Sequence changes in a nanobody designed against 4a-hydroxytetrahydrobiopterin dehydratase

The target was 4a-hydroxytetrahydrobiopterin dehydratase from Synechococcus.

Target sequence: MALEEAAINTKLQELGTGWQRHGKRLVLCGTFRNFVDAMAFAQAITPLAESQGHHPDLEIGWGRCTVLLTTHDAGGLTEKDFNLAKAIDCIR

Starting nanobody, numbered sequentially rather than by an antibody scheme: QLQLVESGGGLVQAGGSLRLSCTASGSTYAMGWFRQGPGKEREFVAVINFDSGKIYYVDSVKGRFTISRDNAKNTLYLQMNSLKSEDTAVYYCAALPSFYSPYFYWGKGTRVTVSS

Structure prediction before any mutation:
């Protein structure tokens, strides 16, 4: 079940700087020196996502890796999205 | 190139405790522990970000395992209490050397066996 708006606002304040709420998604725009480092960030996220059984969408370009989180079968944001975001905050 | 040396693995009875150590040869931005059990994929256990102080644990170890660091020795610890047979695995130390190099370096691993 998707989180209510008050819970989302509270949990968003607990995340590191740079996370934004875009409708039903959490979005983090990572900036890097080059494509290799952007891909390395995506690779560092992989074991965190696999361990939690919850996965982001990633948009990767030269010097950029955008992380997008949502829970599709809940139609919005859930604890799973915030838990993965918290883990990502530990590697950024 | 960053090198990581783990120690502290061994055989322990269920309900017991072990403390793993990992010494890094250079600067690290974040460090953590992963493990691979028999016939399983490598899974995340815990991570600490040294810049922000943020810590994250996988749910299965929360309240039983504690990650910590001794800055003077450049050493990461994993205190494992209330061990269960499902904690049996090779435990790997992992590290990110800087904010601008977001790829993990890996240790060779240390074996933990929890007998019932």
């Amino acid at each position: 079940m998707a989180l209510e708006e008050a819970a989302i606002n509270t949990k968003l304040q607990e995340l590191g700087t740079g996370w934004q709420r875009h409708g039903k998604r959490l979005v983090l725009c990572g900036t890097f020196r080059n494509f290799v480092d952007a891909m390395a960030f995506a690779q560092a996220i992989t074991p965190l996502a696999e361990s939690q059984g919850h996965h982001p969408d990633l948009e990767i370009g030269w010097g950029r890796c955008t992380v997008l989180l949502t829970t599709h079968d809940a139609g919005g944001l859930t604890e799973k999205d915030f838990n993965l975001a918290k883990a990502i905050d530990c590697i950024r | 190139q960053l090198q990581l040396v783990e120690s502290g693995g061994g055989l322990v009875q269920a309900g017991g405790s072990l403390r793993l150590s990992c010494t890094a040869s250079g600067s690290t931005y974040a460090m953590g522990w992963f493990r691979q059990g028999p016939g399983k994929e490598r899974e995340f256990v815990a991570v600490i970000n040294f810049d922000s102080g943020k810590i994250y644990y996988v749910d299965s170890v929360k309240g039983r395992f504690t990650i910590s660091r001794d800055n003077a020795k450049n050493t990461l610890y994993l205190q494992m209490n209330s061990l269960k047979s499902e904690d049996t695995a090779v435990y790997y130390c992992a590290a990110l050397p800087s904010f601008y190099s977001p790829y993990f370096y890996w240790g060779k691993g240390t074996r933990v066996t929890v007998s019932s």

All structures and outcomes described here were computed predictions, and none was measured in an experiment.

The first variant combined N49G and F104Y and scored far below the starting design, which served as the reference. In that design, binder Asn49 hydrogen-bonded to the backbone of target Cys90 and Arg92, while binder Phe104 lay against target Ala44 and Ile91. Glycine removed the bonding amide, and tyrosine added a hydroxyl beside a nonpolar patch. Either could have been costly, but the variant could not be placed reliably on the target.

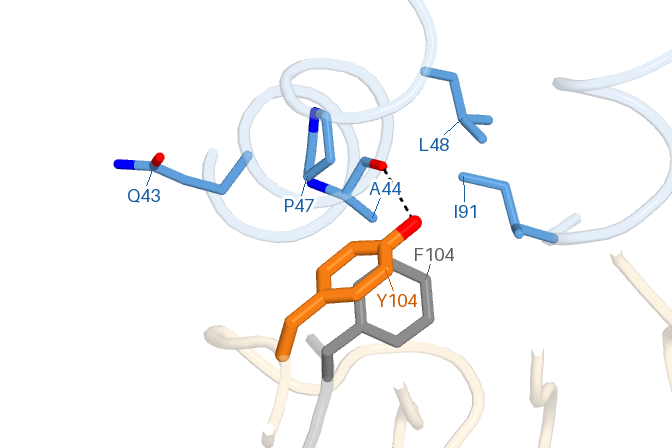
F104Y near target Ala44, Pro47 and Ile91, with the old side chain in gray, the new one in orange and target residues in blue. Dashes in these pictures mark polar contacts in a single prediction; the text goes by what most predictions agree on, which may be fewer bonds.

With N49Y and F104N at the same positions, predicted affinity decreased sharply. Again no dependable binding geometry emerged. Tyrosine may have been too large to reproduce the backbone bonds of binder Asn49, and asparagine offered little nonpolar surface to replace the ring of binder Phe104.

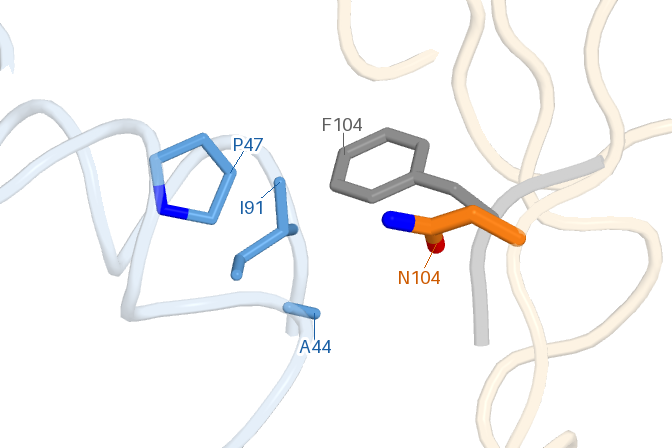
F104N laid onto the earlier design's pose, beside target Ala44, Pro47 and Ile91.

The pair K54R and I55T was predicted to improve binding and became the reference. Binder Lys54 had rested against target Asp89, whereas the longer arginine formed a hydrogen bond to the backbone of target Glu14. Binder position 55 only grazed target Cys90 with either side chain. Elsewhere, binder Tyr29 moved its hydrogen bond from the backbone of target Arg92 to that of Ile91 and gained packing there. The reach of arginine was a plausible source of the gain, although the two changes were not separated here.

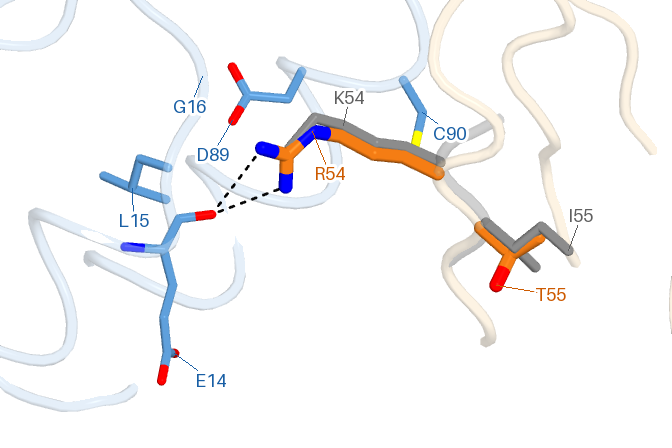
K54R and I55T with target Glu14, Asp89 and Cys90.

A variant carrying A30K and P102K scored far below the new reference. Binder Ala30 had made only marginal contact with target Cys90, and binder Pro102 had sat against target Ala40 and Phe41. The modelled complex was too uncertain to locate either lysine. A long, charged side chain probably suited the nonpolar surroundings of position 102 poorly, but A30K could also have contributed.

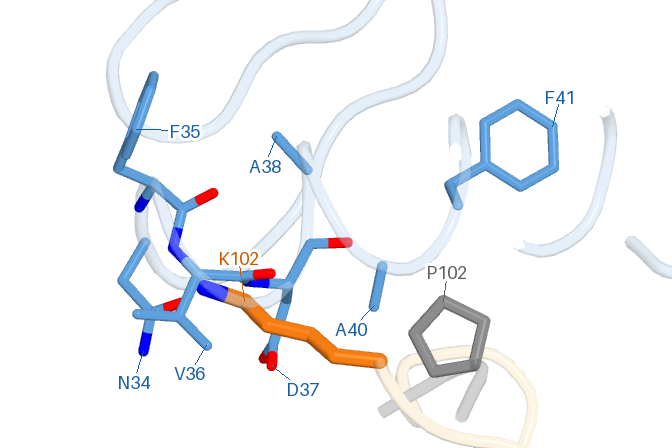
P102K laid onto the earlier design's pose, near target Asp37, Ala40 and Phe41.

The single change V47Y was predicted to impair binding severely. Binder Val47 had packed against target Cys90, and with tyrosine there was no trustworthy pose. This suggested that a site suited to a compact aliphatic group could not readily accept an aromatic ring.

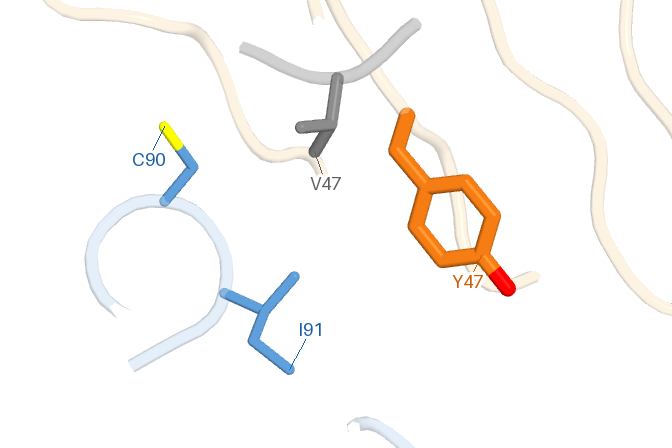
V47Y beside target Cys90 and Ile91.

Combining R54K with Y103A left predicted affinity about the same, and the reference was retained. Binder Lys54 formed a salt bridge with target Asp89 in place of the arginine's bond to the backbone of target Glu14. Binder Ala103 lost most of the contact that tyrosine had made with target Ala40, and binder Glu41 came close to the like-charged target Glu50. Unless opposing effects cancelled, either basic residue served at position 54 and the ring at 103 mattered little.

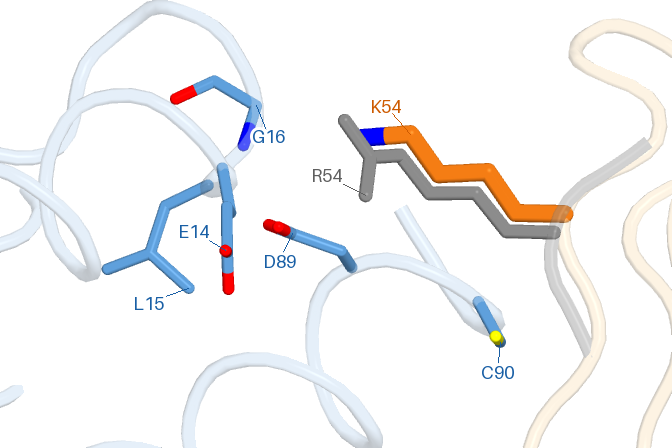
R54K with target Glu14, Gly16 and Asp89.

With P102G and F104W, predicted affinity increased greatly, and both changes were carried forward. In the preceding reference, binder Phe104 had packed only against target Ala44. Tryptophan spread across target Ala44, Pro47, Leu48 and Ile91 and hydrogen-bonded to the Ala44 backbone. The indole, a broad nonpolar ring system with an NH donor, appeared well matched to this helical surface. Binder Gly102 gave up the proline's packing on target Ala40 and Phe41, but may have freed the loop to adjust. Binder Phe44 also gained a main-chain hydrogen bond with the backbone of target Ser51, while binder Asn49 and Arg54 lost their bonds to target Arg92 and Glu14, respectively. The contacts pointed toward tryptophan, though this variant could not apportion the gain.

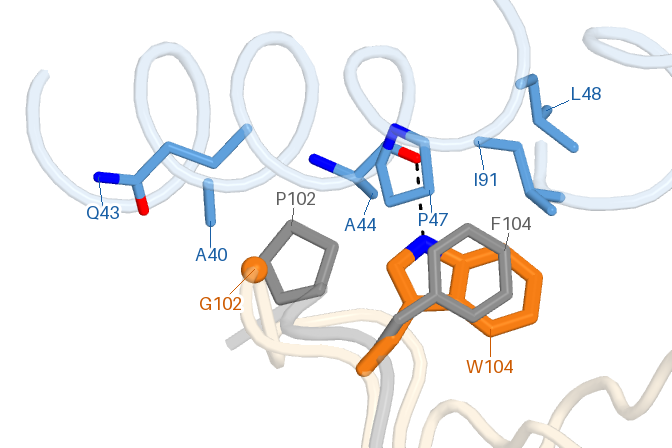
F104W and P102G, with the old binder laid onto the new pose, near target Ala40, Ala44, Pro47, Leu48 and Ile91.

On its own, Y56L scored below this reference. Binder Tyr56 had hydrogen-bonded to target Asn83 and lain along Asn83, Lys86 and Ala87. Leucine kept the latter two contacts but no longer engaged Asn83, and binder Phe44 lost its packing on target Leu48. Nonpolar bulk alone seemed insufficient on this partly polar stretch of helix.

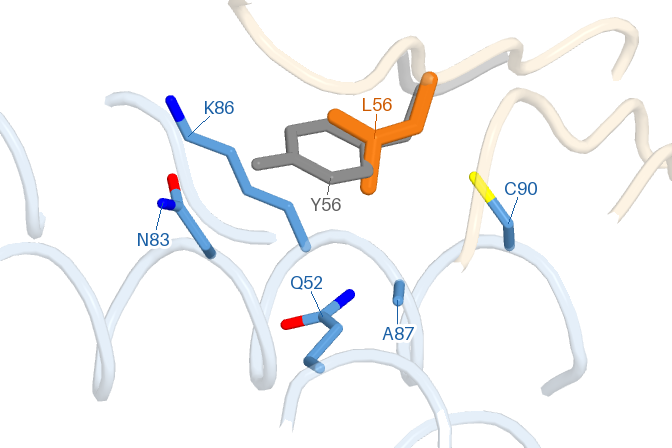
Y56L with target Asn83, Lys86 and Ala87.

Predicted affinity decreased steeply with L96N. Binder Leu96 had contacted both Ala44 and Ile91 of the target, whereas asparagine scarcely reached Ala44. Binder Trp104 also lost contact with target Leu48. Leucine therefore appeared to complete a hydrophobic cluster with the tryptophan, a role that a polar amide of similar size could not fill.

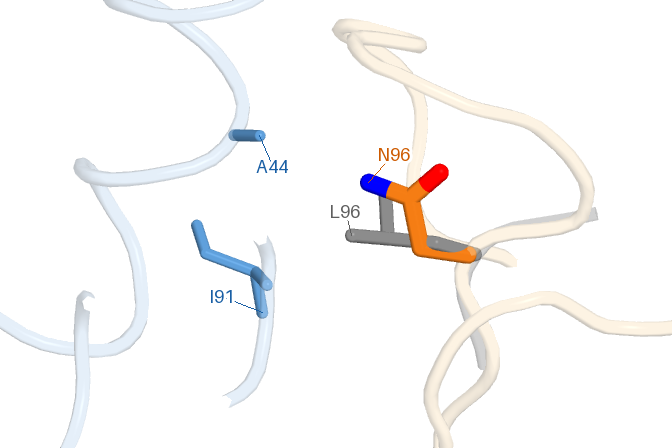
L96N beside target Ala44 and Ile91.

The changes T55V and W104L together were predicted to impair binding strongly. Binder position 55 stayed at the fringe of target Cys90. Binder Leu104, however, retained only target Pro47 among the tryptophan's partners and could not donate the hydrogen bond to target Ala44. The pairing of main chains between binder Phe44 and target Ser51 also gave way to a different hydrogen bond. Loss of the indole was the likelier cause.

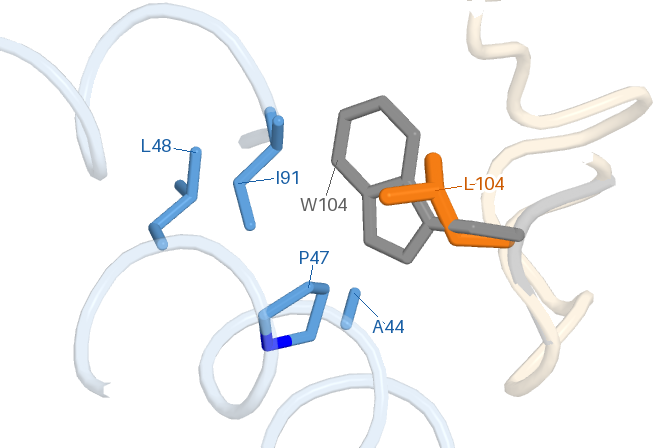
W104L with target Ala44, Pro47, Leu48 and Ile91.

Pairing V47L with W104L gave a variant that scored far below the reference. Binder Leu47 reached target Ala87 as well as Cys90, but binder Leu104 again packed only against target Pro47. The nanobody shifted, gaining a salt bridge from its Asp59 to target Lys11 while its Phe44 lost the main-chain bond with target Ser51. The new contacts evidently did not compensate, and the effect of V47L alone remained unknown.

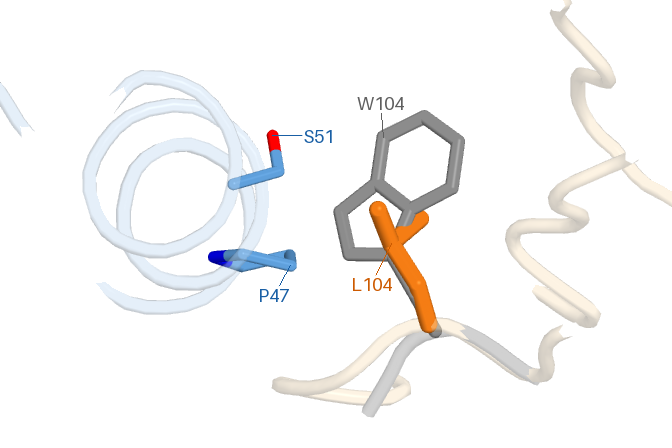
W104L, with the old binder laid onto the new pose, near target Pro47 and Ser51.

For R54K with W104I, predicted affinity decreased by a wide margin. Binder Arg54 had been lying against target Asp89 and Cys90, which lysine only brushed. Binder Ile104, like leucine, kept just the contact with target Pro47, and binder Trp106 lost its own packing on that proline. Because R54K had been tolerated in an earlier pairing, the result more probably reflected the inability of a smaller aliphatic side chain to replace tryptophan.

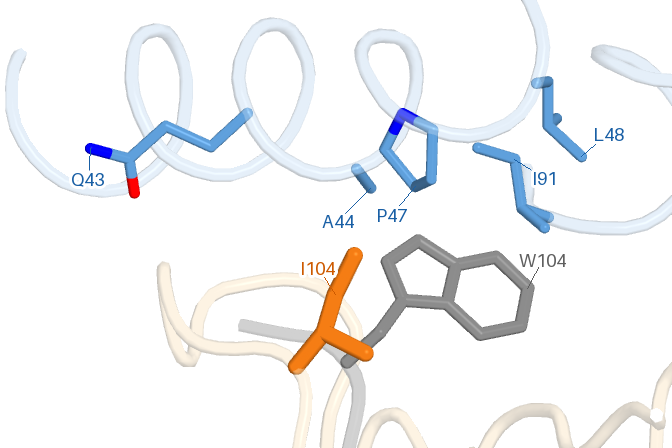
W104I with target Ala44, Pro47, Leu48 and Ile91.

The Y56H variant scored above the reference and replaced it. Binder His56 preserved the tyrosine's packing along target Asn83, Lys86 and Ala87, but directed its hydrogen bond to the Asn83 backbone. Binder Asp59 gained a hydrogen bond to the same target residue. Taken with Y56L, this suggested that the site favored a ring able to form hydrogen bonds, and that the smaller ring may have left target Asn83 accessible to another partner.

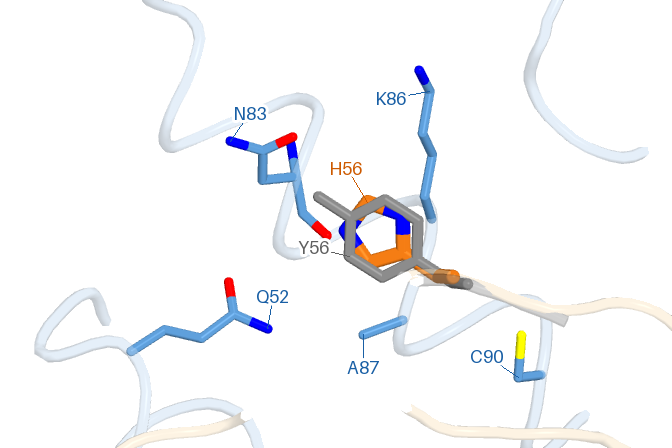
Y56H with target Gln52, Asn83, Lys86 and Ala87.

Introducing L96F and G102S was predicted to impair binding. Binder Phe96 still touched target Ala44 but lost the leucine's contact with target Ile91. Binder Ser102 added packing on target Ala40 and Gln43, with no net benefit. Position 96 may have needed the shape of leucine as well as its hydrophobicity, or serine may have restricted the loop; the variant did not distinguish these possibilities.

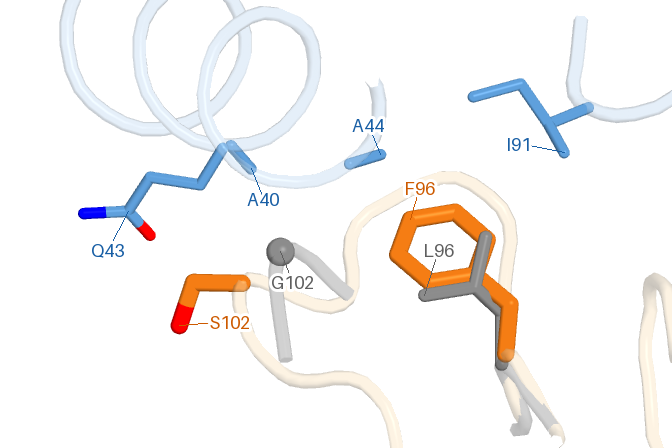
L96F and G102S with target Ala40, Gln43, Ala44 and Ile91.

A variant with H56Q and W104I scored below the reference. Binder Gln56 contacted only target Lys86, losing the histidine's bond to target Asn83, and binder Ile104 was again confined to target Pro47. The binding pose moved, and binder Phe44 lost both its packing on target Leu48 and its main-chain bond with target Ser51. Both changes removed contacts, so neither could be held solely responsible.

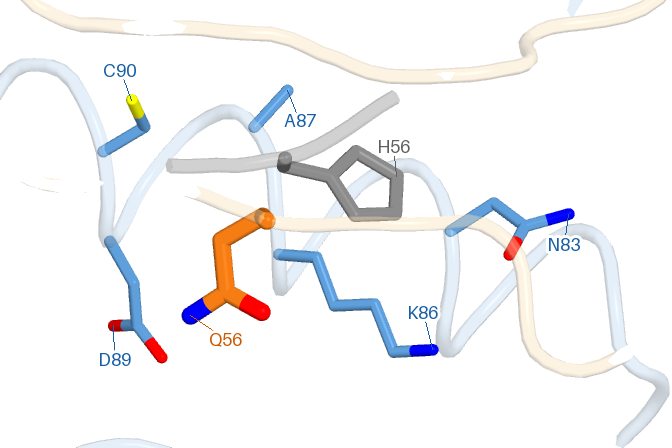
H56Q with target Asn83, Lys86 and Ala87.

With V47W, predicted affinity decreased greatly. Binder Val47 had fitted against target Ala87 and Cys90; tryptophan instead packed on Cys90 and Ile91 and hydrogen-bonded to the Cys90 backbone. Binder Asn49 also regained its bond to the backbone of target Arg92. However, binder Phe44 lost its main-chain bond with target Ser51 and its packing on Ser51 and Gln52. Consistent with V47Y, a large ring seemed to disturb the seating of the nanobody, even when it made new local contacts.

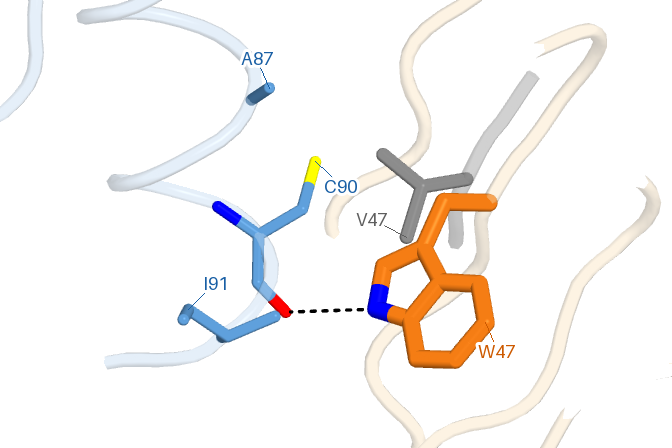
V47W beside target Ala87, Cys90 and Ile91.

The best design overall was the Y56H variant, which also carried K54R, I55T, P102G and F104W. It scored far above the starting design, and its interface was predicted with confidence.

Final sequence: QLQLVESGGGLVQAGGSLRLSCTASGSTYAMGWFRQGPGKEREFVAVINFDSGRTHYVDSVKGRFTISRDNAKNTLYLQMNSLKSEDTAVYYCAALPSFYSGYWYWGKGTRVTVSS

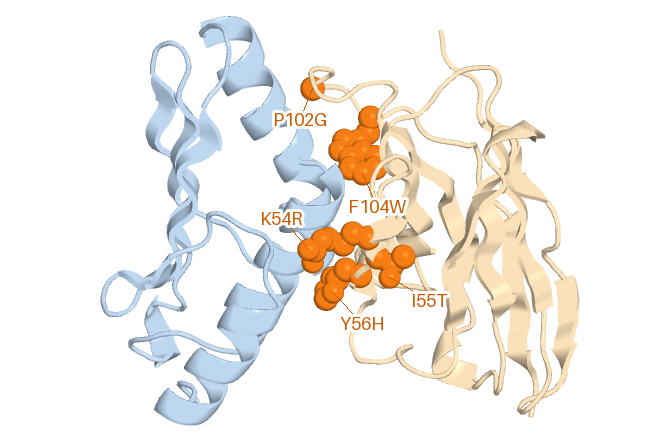
The whole final complex, with the target in pale blue, the binder in pale orange and the side chains that differ from the start as orange spheres.

The predictions favored a binder that covered the nonpolar patch formed by target Ala44, Pro47, Leu48 and Ile91. Tryptophan at binder position 104 supplied breadth and a hydrogen bond to the target backbone, with leucine at 96 alongside it and glycine at 102 in the same loop. They also favored compact valine at binder position 47, against target Ala87 and Cys90, and a hydrogen-bonding ring at 56, preferably histidine, facing target Asn83. Binder Tyr29, Phe44 and Asn49 added hydrogen bonds to the target backbone, although none was changed in isolation. Binder positions 54, 55 and 103 appeared less demanding.

The changes most clearly disfavored by the predictions were large aromatic residues at binder position 47, polar asparagine at 96 and leucine at 56. Every variant that exchanged binder Trp104 for an aliphatic residue also scored lower, as did those that replaced Asn49 or introduced lysines at 30 and 102, though these results all came from paired changes.